The target was a PD(D/E)XK endonuclease domain-containing protein from Candidatus Nitrosopelagicus sp., possibly a single domain of the full protein. Its site was a patch of β-strands with adjoining loops, and the binder was a 116-residue nanobody.

Target sequence: MSEKENSKQITGNAGLFYASYQLAKRGWNVLPTSRNSKGPDLFIYSQDGKKMYKIQVKALSKHNHINPGKMDSWLMNDIIIICTNVYSNPEIYIGKPKQFTVNKHGWIQKDSYTKFKDNWKIIK

Starting nanobody: QVQLQESGGGLVQAGGSLRLSCVASGRSISDDVSVWFRQAPGKERKFVAAIYDTSTKYAESVKGRFTISRDNAKNTVHLQMNSLKPEDTAVYYCHSLDPKTSEQYWGKGTQVTVSS

Predicted complex (target, then binder):
């Protein structure tokens, strides 16, 4: 039996929906975008309209390295949410784009973002 | 300079309908996030509905009764409000966000009053 291989699109959607659930239960109005756009994956608004964030979601089936993609798109966001283990027990890591260290190979190392676990305090 | 101007408010009996419009000038809002907020007397401003491209979001209290839409040719955002209730009484504000710059624009608001 071959292992079921999830497409990047399915994995991305799973993480997006999980992050959206976590934001919604914290009282945010969540407006998703097209995942093929160059902009954010989500716009979120507080109920009173005083706070708004542009959010990119990076989703992984396992806890692994992150490819930020094009830096102009990455830096356009206010917040990055990394959602790992999306098919099992998802974990959330939250930081601002510039808080993530991109190594010389263009990746964000899996051990470098662990400090952002459940960092919901920056979305308030 | 960029301006958002709401219109279409007024007095209506419960169960009635109103259509709000927000006309933008000074820039195109076709690539913006467009949002309606409302503020009842003595209360905090509350999210009502948002639209970005084809994606929409509604506050639970208005879902199924209100419809947000955009006419890019007229640079206008609409809020169709059906089955109005007295609790919908508020000043309704149009808001636009430029996703590239994070610049925000607000209208001055239009009063909606729903009598029983």
């Amino acid at each position: 039996m071959s292992e079921k291989e999830n497409s990047k699109q399915i994995t991305g959607n799973a993480g997006l929906f999980y992050a959206s659930y976590q934001l919604a239960k914290r009282g945010w109005n969540v407006l998703p975008t097209s995942r093929n756009s160059k902009g954010p994956d989500l716009f979120i608004y507080s109920q009173d309209g005083k706070k708004m964030y542009k959010i990119q979601v990076k989703a992984l089936s396992k806890h692994n390295h992150i490819n930020p993609g094009k830096m102009d798109s990455w830096l356009m966001n206010d917040i990055i949410i990394i959602c790992t283990n999306v098919y099992s027990n998802p974990e959330i890591y939250i930081g601002k784009p510039k808080q993530f260290t991109v190594n010389k190979h263009g990746w964000i190392q899996k051990d470098s973002y662990t400090k952002f676990k459940d960092n919901w305090k920056i979305i308030k | 300079q960029v301006q958002l101007q709401e219109s279409g408010g007024g007095l209506v009996q419960a169960g009635g309908s109103l259509r709000l419009s927000c006309v933008a000038s000074g820039r195109s809002i076709s690539d913006d996030v467009s949002v309606w907020f409302r503020q009842a007397p003595g209360k905090e401003r509350k999210f009502v509905a948002a639209i970005y491209d084809t994606s929409t979001k509604y506050a639970e209290s208005v879902k199924g009764r209100f419809t947000i839409s955009r006419d890019n040719a007229k640079n206008t955002v609409h809020l169709q409000m059906n089955s109005l209730k007295p609790e919908d009484t508020a000043v309704y504000y149009c808001h636009s966000l430029d996703p590239k710059t994070s610049e925000q624009y607000w209208g001055k608001g239009t009063q909606v009053t729903v009598s029983s």

Residues were numbered sequentially along each chain, without an antibody numbering scheme. The target's strands presented a largely hydrophobic surface of L31, F43, Y45 and M52, with K54 alongside. In the starting design, binder V33, V35, Y52, H95, L97 and P99 rested on this surface, while framework residues F37, R45 and F47 met the target loop at Q47–G49. All structures and outcomes here reflect how a computational model saw the interface, and none was measured in a laboratory.

## Mutant 1: K57Y/L97F

K57Y in CDR2 together with L97F in CDR3 increased predicted affinity over the starting design. Binder K57 had only grazed target N29, V30 and L31, whereas the tyrosine lay against L31 and P32 and hydrogen-bonded to the P32 backbone, a bond that binder S55 gave up. Binder F97 kept the leucine's contacts with target F43 and M52 and also reached K54. Both rings plausibly covered more nonpolar surface, although their contributions could not be separated. This mutant became the running best.

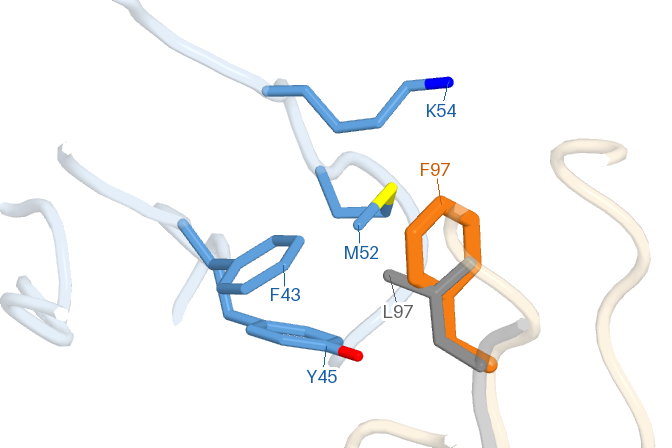
Binder substitution L97F with target F43, Y45, M52 and K54, showing the old side chain in gray, the new one in orange and target residues in blue. These views use one predicted model apiece and draw its polar contacts as dashes; the description keeps to bonds found in a majority of the models.

## Mutant 2: F97P/Q104R

The CDR3 pair F97P/Q104R caused a large predicted loss against the running best. Binder F97 had covered target F43, M52 and K54, and Q104 had lain at the fringe of G49 and M52. The mutant could not be placed reliably, so its contacts were unknown. Proline removes the aromatic ring and constrains the backbone, while arginine adds positive charge near target lysines. Either could have contributed, and neither was kept.

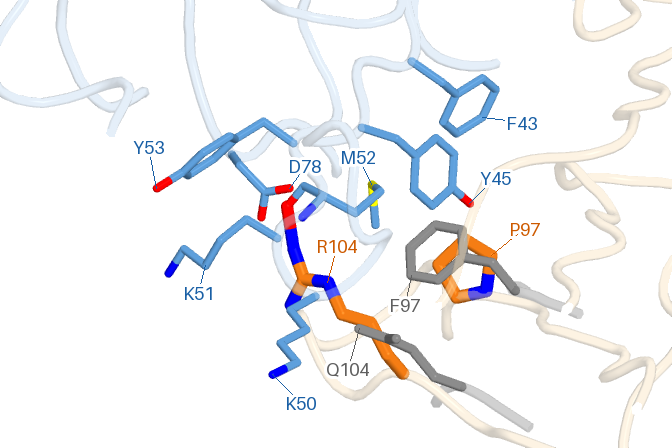
Binder substitutions F97P/Q104R with target F43, Y45, K50, M52 and nearby residues.

## Mutant 3: P99I

With P99I in CDR3, predicted binding was reduced. Like the proline, the isoleucine touched target F43 and made a backbone hydrogen bond to K54, but neighbouring binder F97 lost its contact with F43. The branched side chain appeared to disturb existing packing without reaching new surface. Proline was retained.

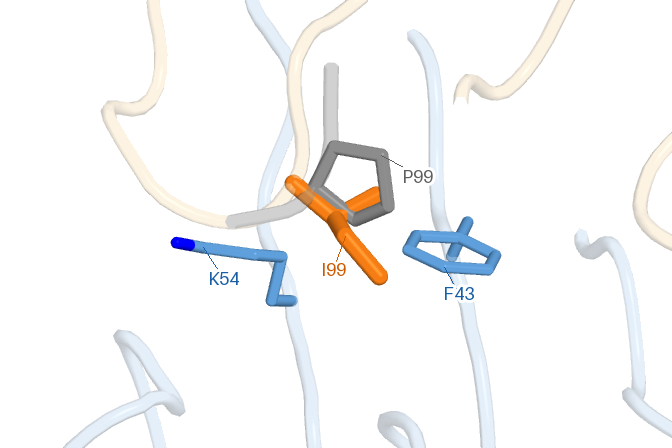
Binder substitution P99I with target F43 and K54.

## Mutant 4: Y52W

Y52W in CDR2 came out behind in the prediction. The tryptophan preserved the tyrosine's contacts with target T33 and F43 and added one with S37, so the contacts did not explain the loss. The running best was unchanged.

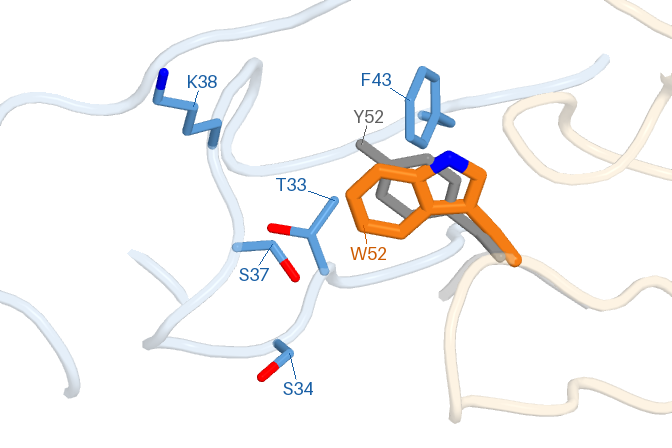
Binder substitution Y52W with target T33, S34, S37, K38 and F43.

## Mutant 5: V35W

Predicted affinity decreased sharply with V35W in CDR1. The valine had sat against target Y45 in the middle of the interface, and the model found no dependable arrangement for the mutant. A tryptophan was probably too bulky for this space, and the substitution was dropped.

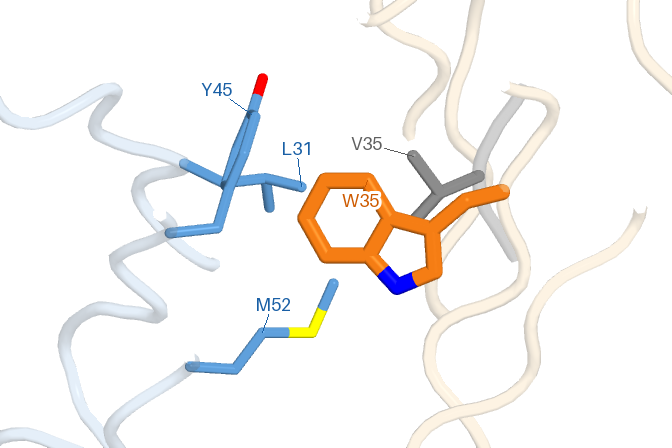
Binder substitution V35W with target L31, Y45 and M52.

## Mutant 6: Y57R

Y57R in CDR2 gave a predicted loss. The arginine only brushed target N29, V30 and L31, forfeiting the tyrosine's packing on L31 and P32 and its bond to the P32 backbone. Binder Y52 gained contact with target L31, and binder D53 and S55 bonded to target S34 and P32, respectively. However, binder F47 left target L31, and binder H95 lost a hydrogen bond to target Y45. This nonpolar patch seemed to suit a ring better than a flexible cation, and Y57 stayed.

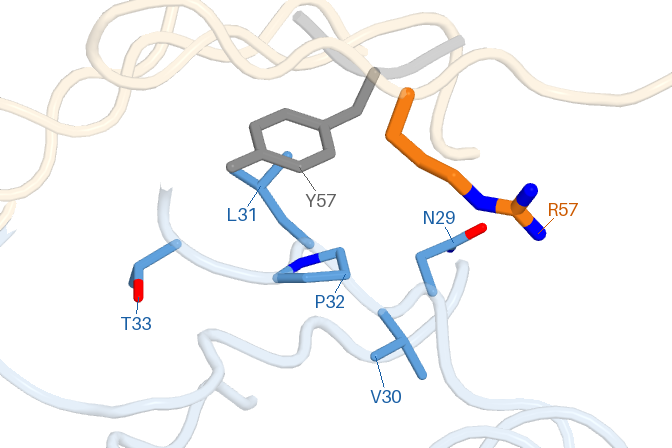
Binder substitution Y57R with target N29, V30, L31, P32 and T33.

## Mutant 7: Y52F

Removing a hydroxyl from CDR2 through Y52F reduced predicted binding. The phenylalanine still lay against target T33 and F43, leaving no lost contact to account for the result. The hydroxyl may have suited the polar loop nearby. Tyrosine was kept.

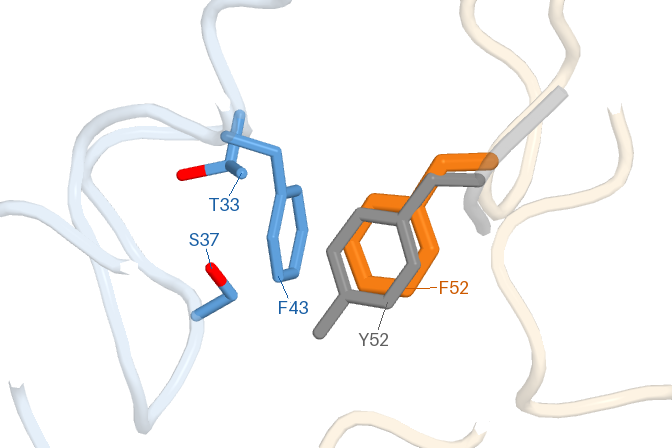
Binder substitution Y52F with target T33, S37 and F43.

## Mutant 8: V33I/Y52G

V33I in CDR1 combined with Y52G in CDR2 fell far behind in the prediction. Binder V33 had contacted target F43 and Y45, and binder Y52 had contacted T33 and F43, but the mutant's position was too uncertain to interpret. Loss of the ring was a plausible cause, although crowding by isoleucine could not be excluded. Both substitutions were discarded.

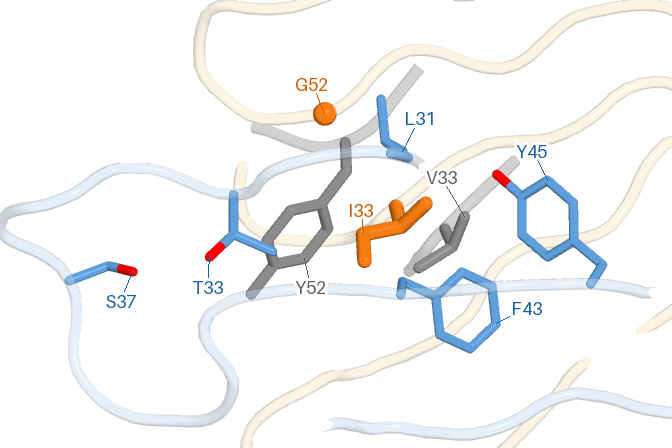
Binder substitutions V33I/Y52G with target L31, T33, S37, F43 and Y45.

## Mutant 9: Y52T/S55G

For the CDR2 pair Y52T/S55G, predicted binding was greatly reduced. The threonine touched target L31 in place of T33 and F43, and binder F47 lost its own contact with L31. Binder S55 had been marginal to target P32, and the glycine made no consistent contact. Threonine was probably too short to replace the ring, though glycine may also have loosened the loop. Neither was carried forward.

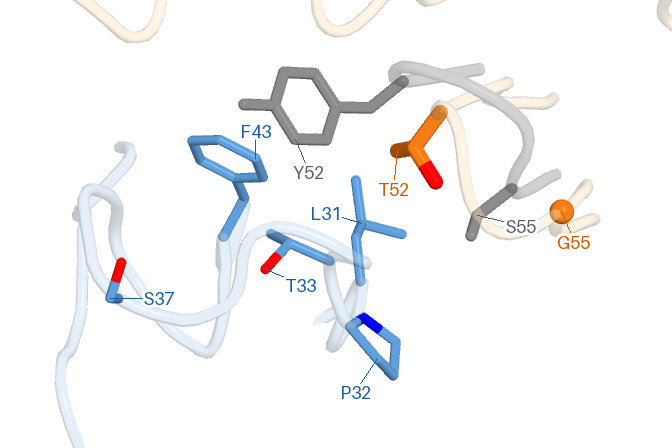
Binder substitutions Y52T/S55G with target L31, P32, T33, S37 and F43.

## Mutant 10: D53E

D53E in CDR2 produced a predicted gain. The aspartate had scarcely reached target S34, whereas the glutamate rested against S37 and hydrogen-bonded to both S37 and the K38 backbone. Because the charge was unchanged, the benefit likely came from the extra methylene, which brought the carboxylate within range of this loop. The mutant became the running best.

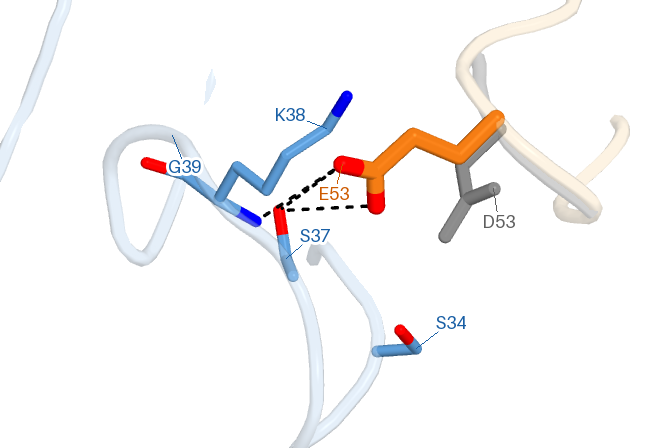
Binder substitution D53E with target S34, S37, K38 and G39.

## Mutant 11: V33S

A large predicted loss followed V33S in CDR1. The valine had been seated on target F43 and Y45, but the serine had no persistent partner, and the nanobody shifted on the target. Binder R45 lost its packing on target D48, binder F47 left target L31, and binder E53 lost its bond to target S37. A small polar side chain apparently could not anchor the binder on these aromatic rings. Valine was retained.

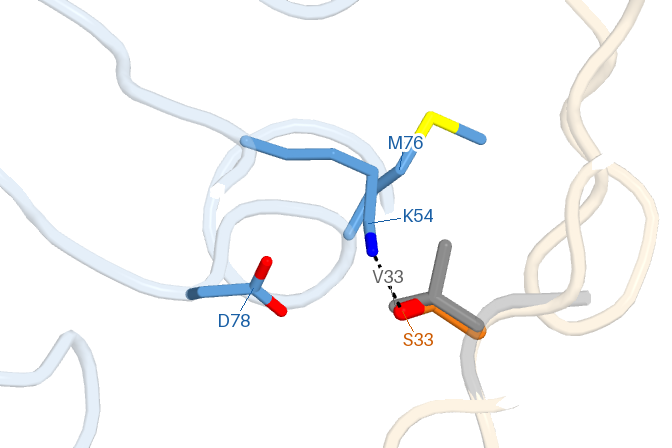
Binder substitution V33S, with the old binder laid onto the new pose and target K54, M76 and D78 drawn.

## Mutant 12: P99W

P99W in CDR3 improved predicted binding. The tryptophan kept the proline's contact with target F43 and the backbone bond to K54, and extended its packing to K38, G39, P40, K54 and M76. Binder H95 also gained contact with target M52. The broad indole appeared to fill a space between loop, strand and helix that neither proline nor isoleucine had spanned. This mutant became the running best.

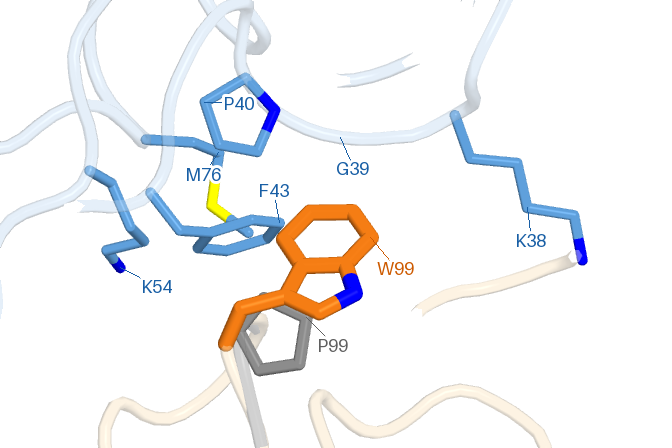
Binder substitution P99W with target K38, G39, P40, F43, K54 and M76.

## Mutant 13: Y52M

Predicted affinity decreased with Y52M in CDR2. In the running best, binder Y52 now hydrogen-bonded to the target G39 backbone as well as touching T33 and F43. Methionine preserved only the packing, and adjacent binder E53 lost its contacts with target S37 and K38. The tyrosine may therefore have helped hold CDR2 against that loop, and it was kept.

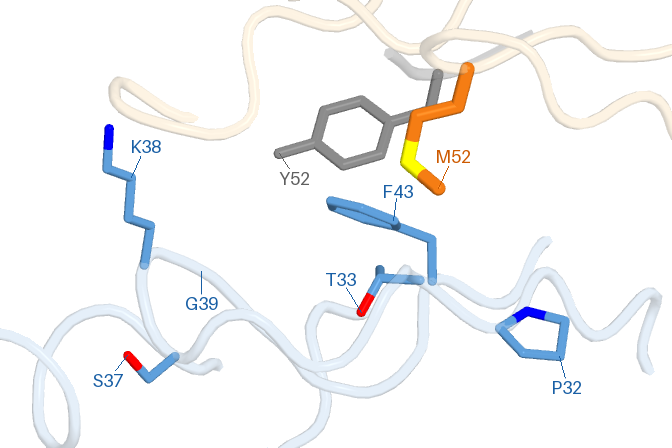
Binder substitution Y52M with target P32, T33, S37, K38, G39 and F43.

## Mutant 14: V35W

V35W, tested again on the current running best, came out far behind in the prediction. This time the tryptophan could be placed, touching target L31 and M52 as well as the valine's partner, Y45. Binder V33 and F37 both lost contact with target Y45, while binder F47 moved from target N29 to Y45. The indole seemed to gain its contacts by displacing its neighbours, so valine stayed.

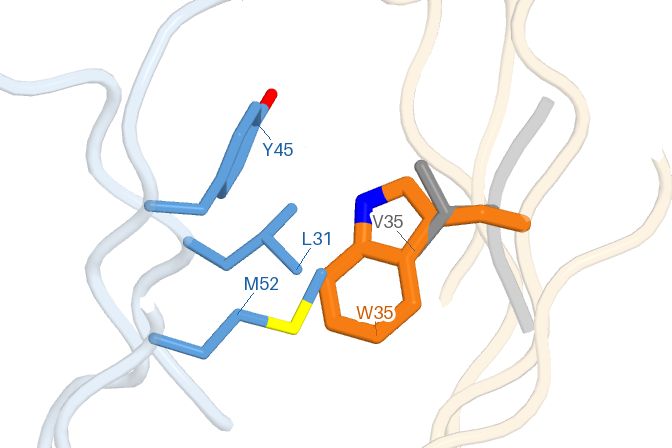
Binder substitution V35W with target L31, Y45 and M52.

## Mutant 15: S55T

S55T in CDR2 left predicted binding essentially unchanged. The serine had only skimmed target S34, and the threonine was similarly distant from P32 and S34. The added methyl group probably had little to engage at this peripheral position, and it was not adopted.

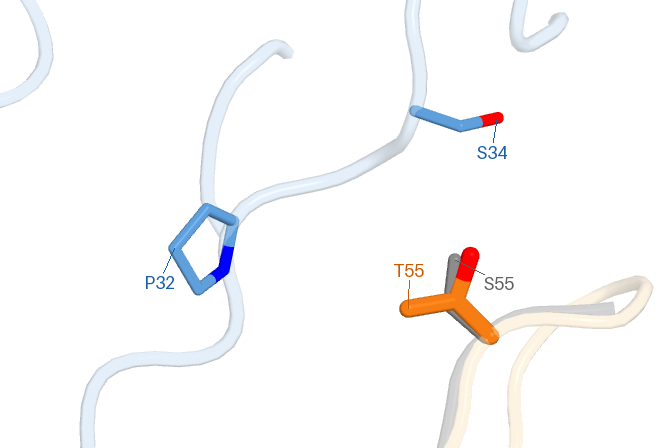
Binder substitution S55T with target P32 and S34.

## Mutant 16: Y52M/Q104R

Y52M in CDR2 with Q104R in CDR3 greatly decreased predicted affinity. The methionine contacted target F43 but lost T33 and the G39 bond, and binder E53 again disengaged from target S37 and K38. The arginine kept the glutamine's contact with target M52 and added a hydrogen bond to the K50 backbone. Since Y52M alone had cost less, Q104R appeared to add a penalty in this combination, perhaps through repulsion by nearby target lysines. Neither substitution was kept.

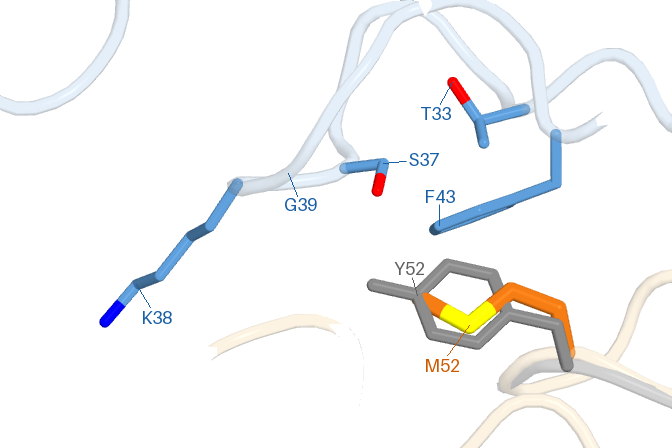
Binder substitution Y52M with target T33, S37, K38, G39 and F43.

## Final design

The overall best was mutant 12, carrying D53E/K57Y/L97F/P99W. It came out far ahead of the starting design in the prediction, with a confidently modelled interface.

Final nanobody: QVQLQESGGGLVQAGGSLRLSCVASGRSISDDVSVWFRQAPGKERKFVAAIYETSTYYAESVKGRFTISRDNAKNTVHLQMNSLKPEDTAVYYCHSFDWKTSEQYWGKGTQVTVSS

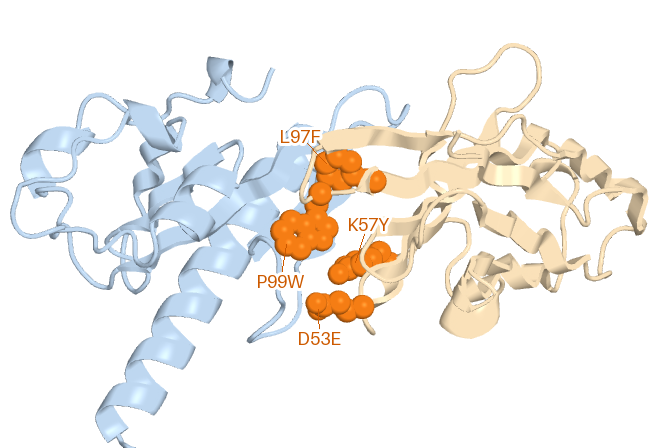
The final complex, with the target in pale blue, the binder in pale orange and side chains that differ from the start as orange spheres.

The predictions favored a binder that covered the target's hydrophobic strands with small side chains in the centre and aromatic rings around them. Valines at binder 33 and 35 suited the target F43/Y45 surface. Binder Y57 covered target L31 and P32, binder F97 lay over target F43 and M52, and binder W99 filled the space toward target P40 and M76, although the benefit of F97 was never isolated. At the target S37–G39 loop, the predictions favored glutamate's reach at binder 53 and tyrosine at binder 52, where every replacement tried was associated with a loss. The final model also included a salt bridge from binder D31 to target K38 and backbone bonding from binder F47 to target Q47, neither probed by substitution.

The predictions disfavored serine at binder 33, tryptophan at 35, arginine at 57 and isoleucine at 99. Proline at 97 and arginine at 104 also warranted caution, though they appeared only in double mutants. Added contacts tended to be favored when they reached new target surface and left the neighbouring packing intact.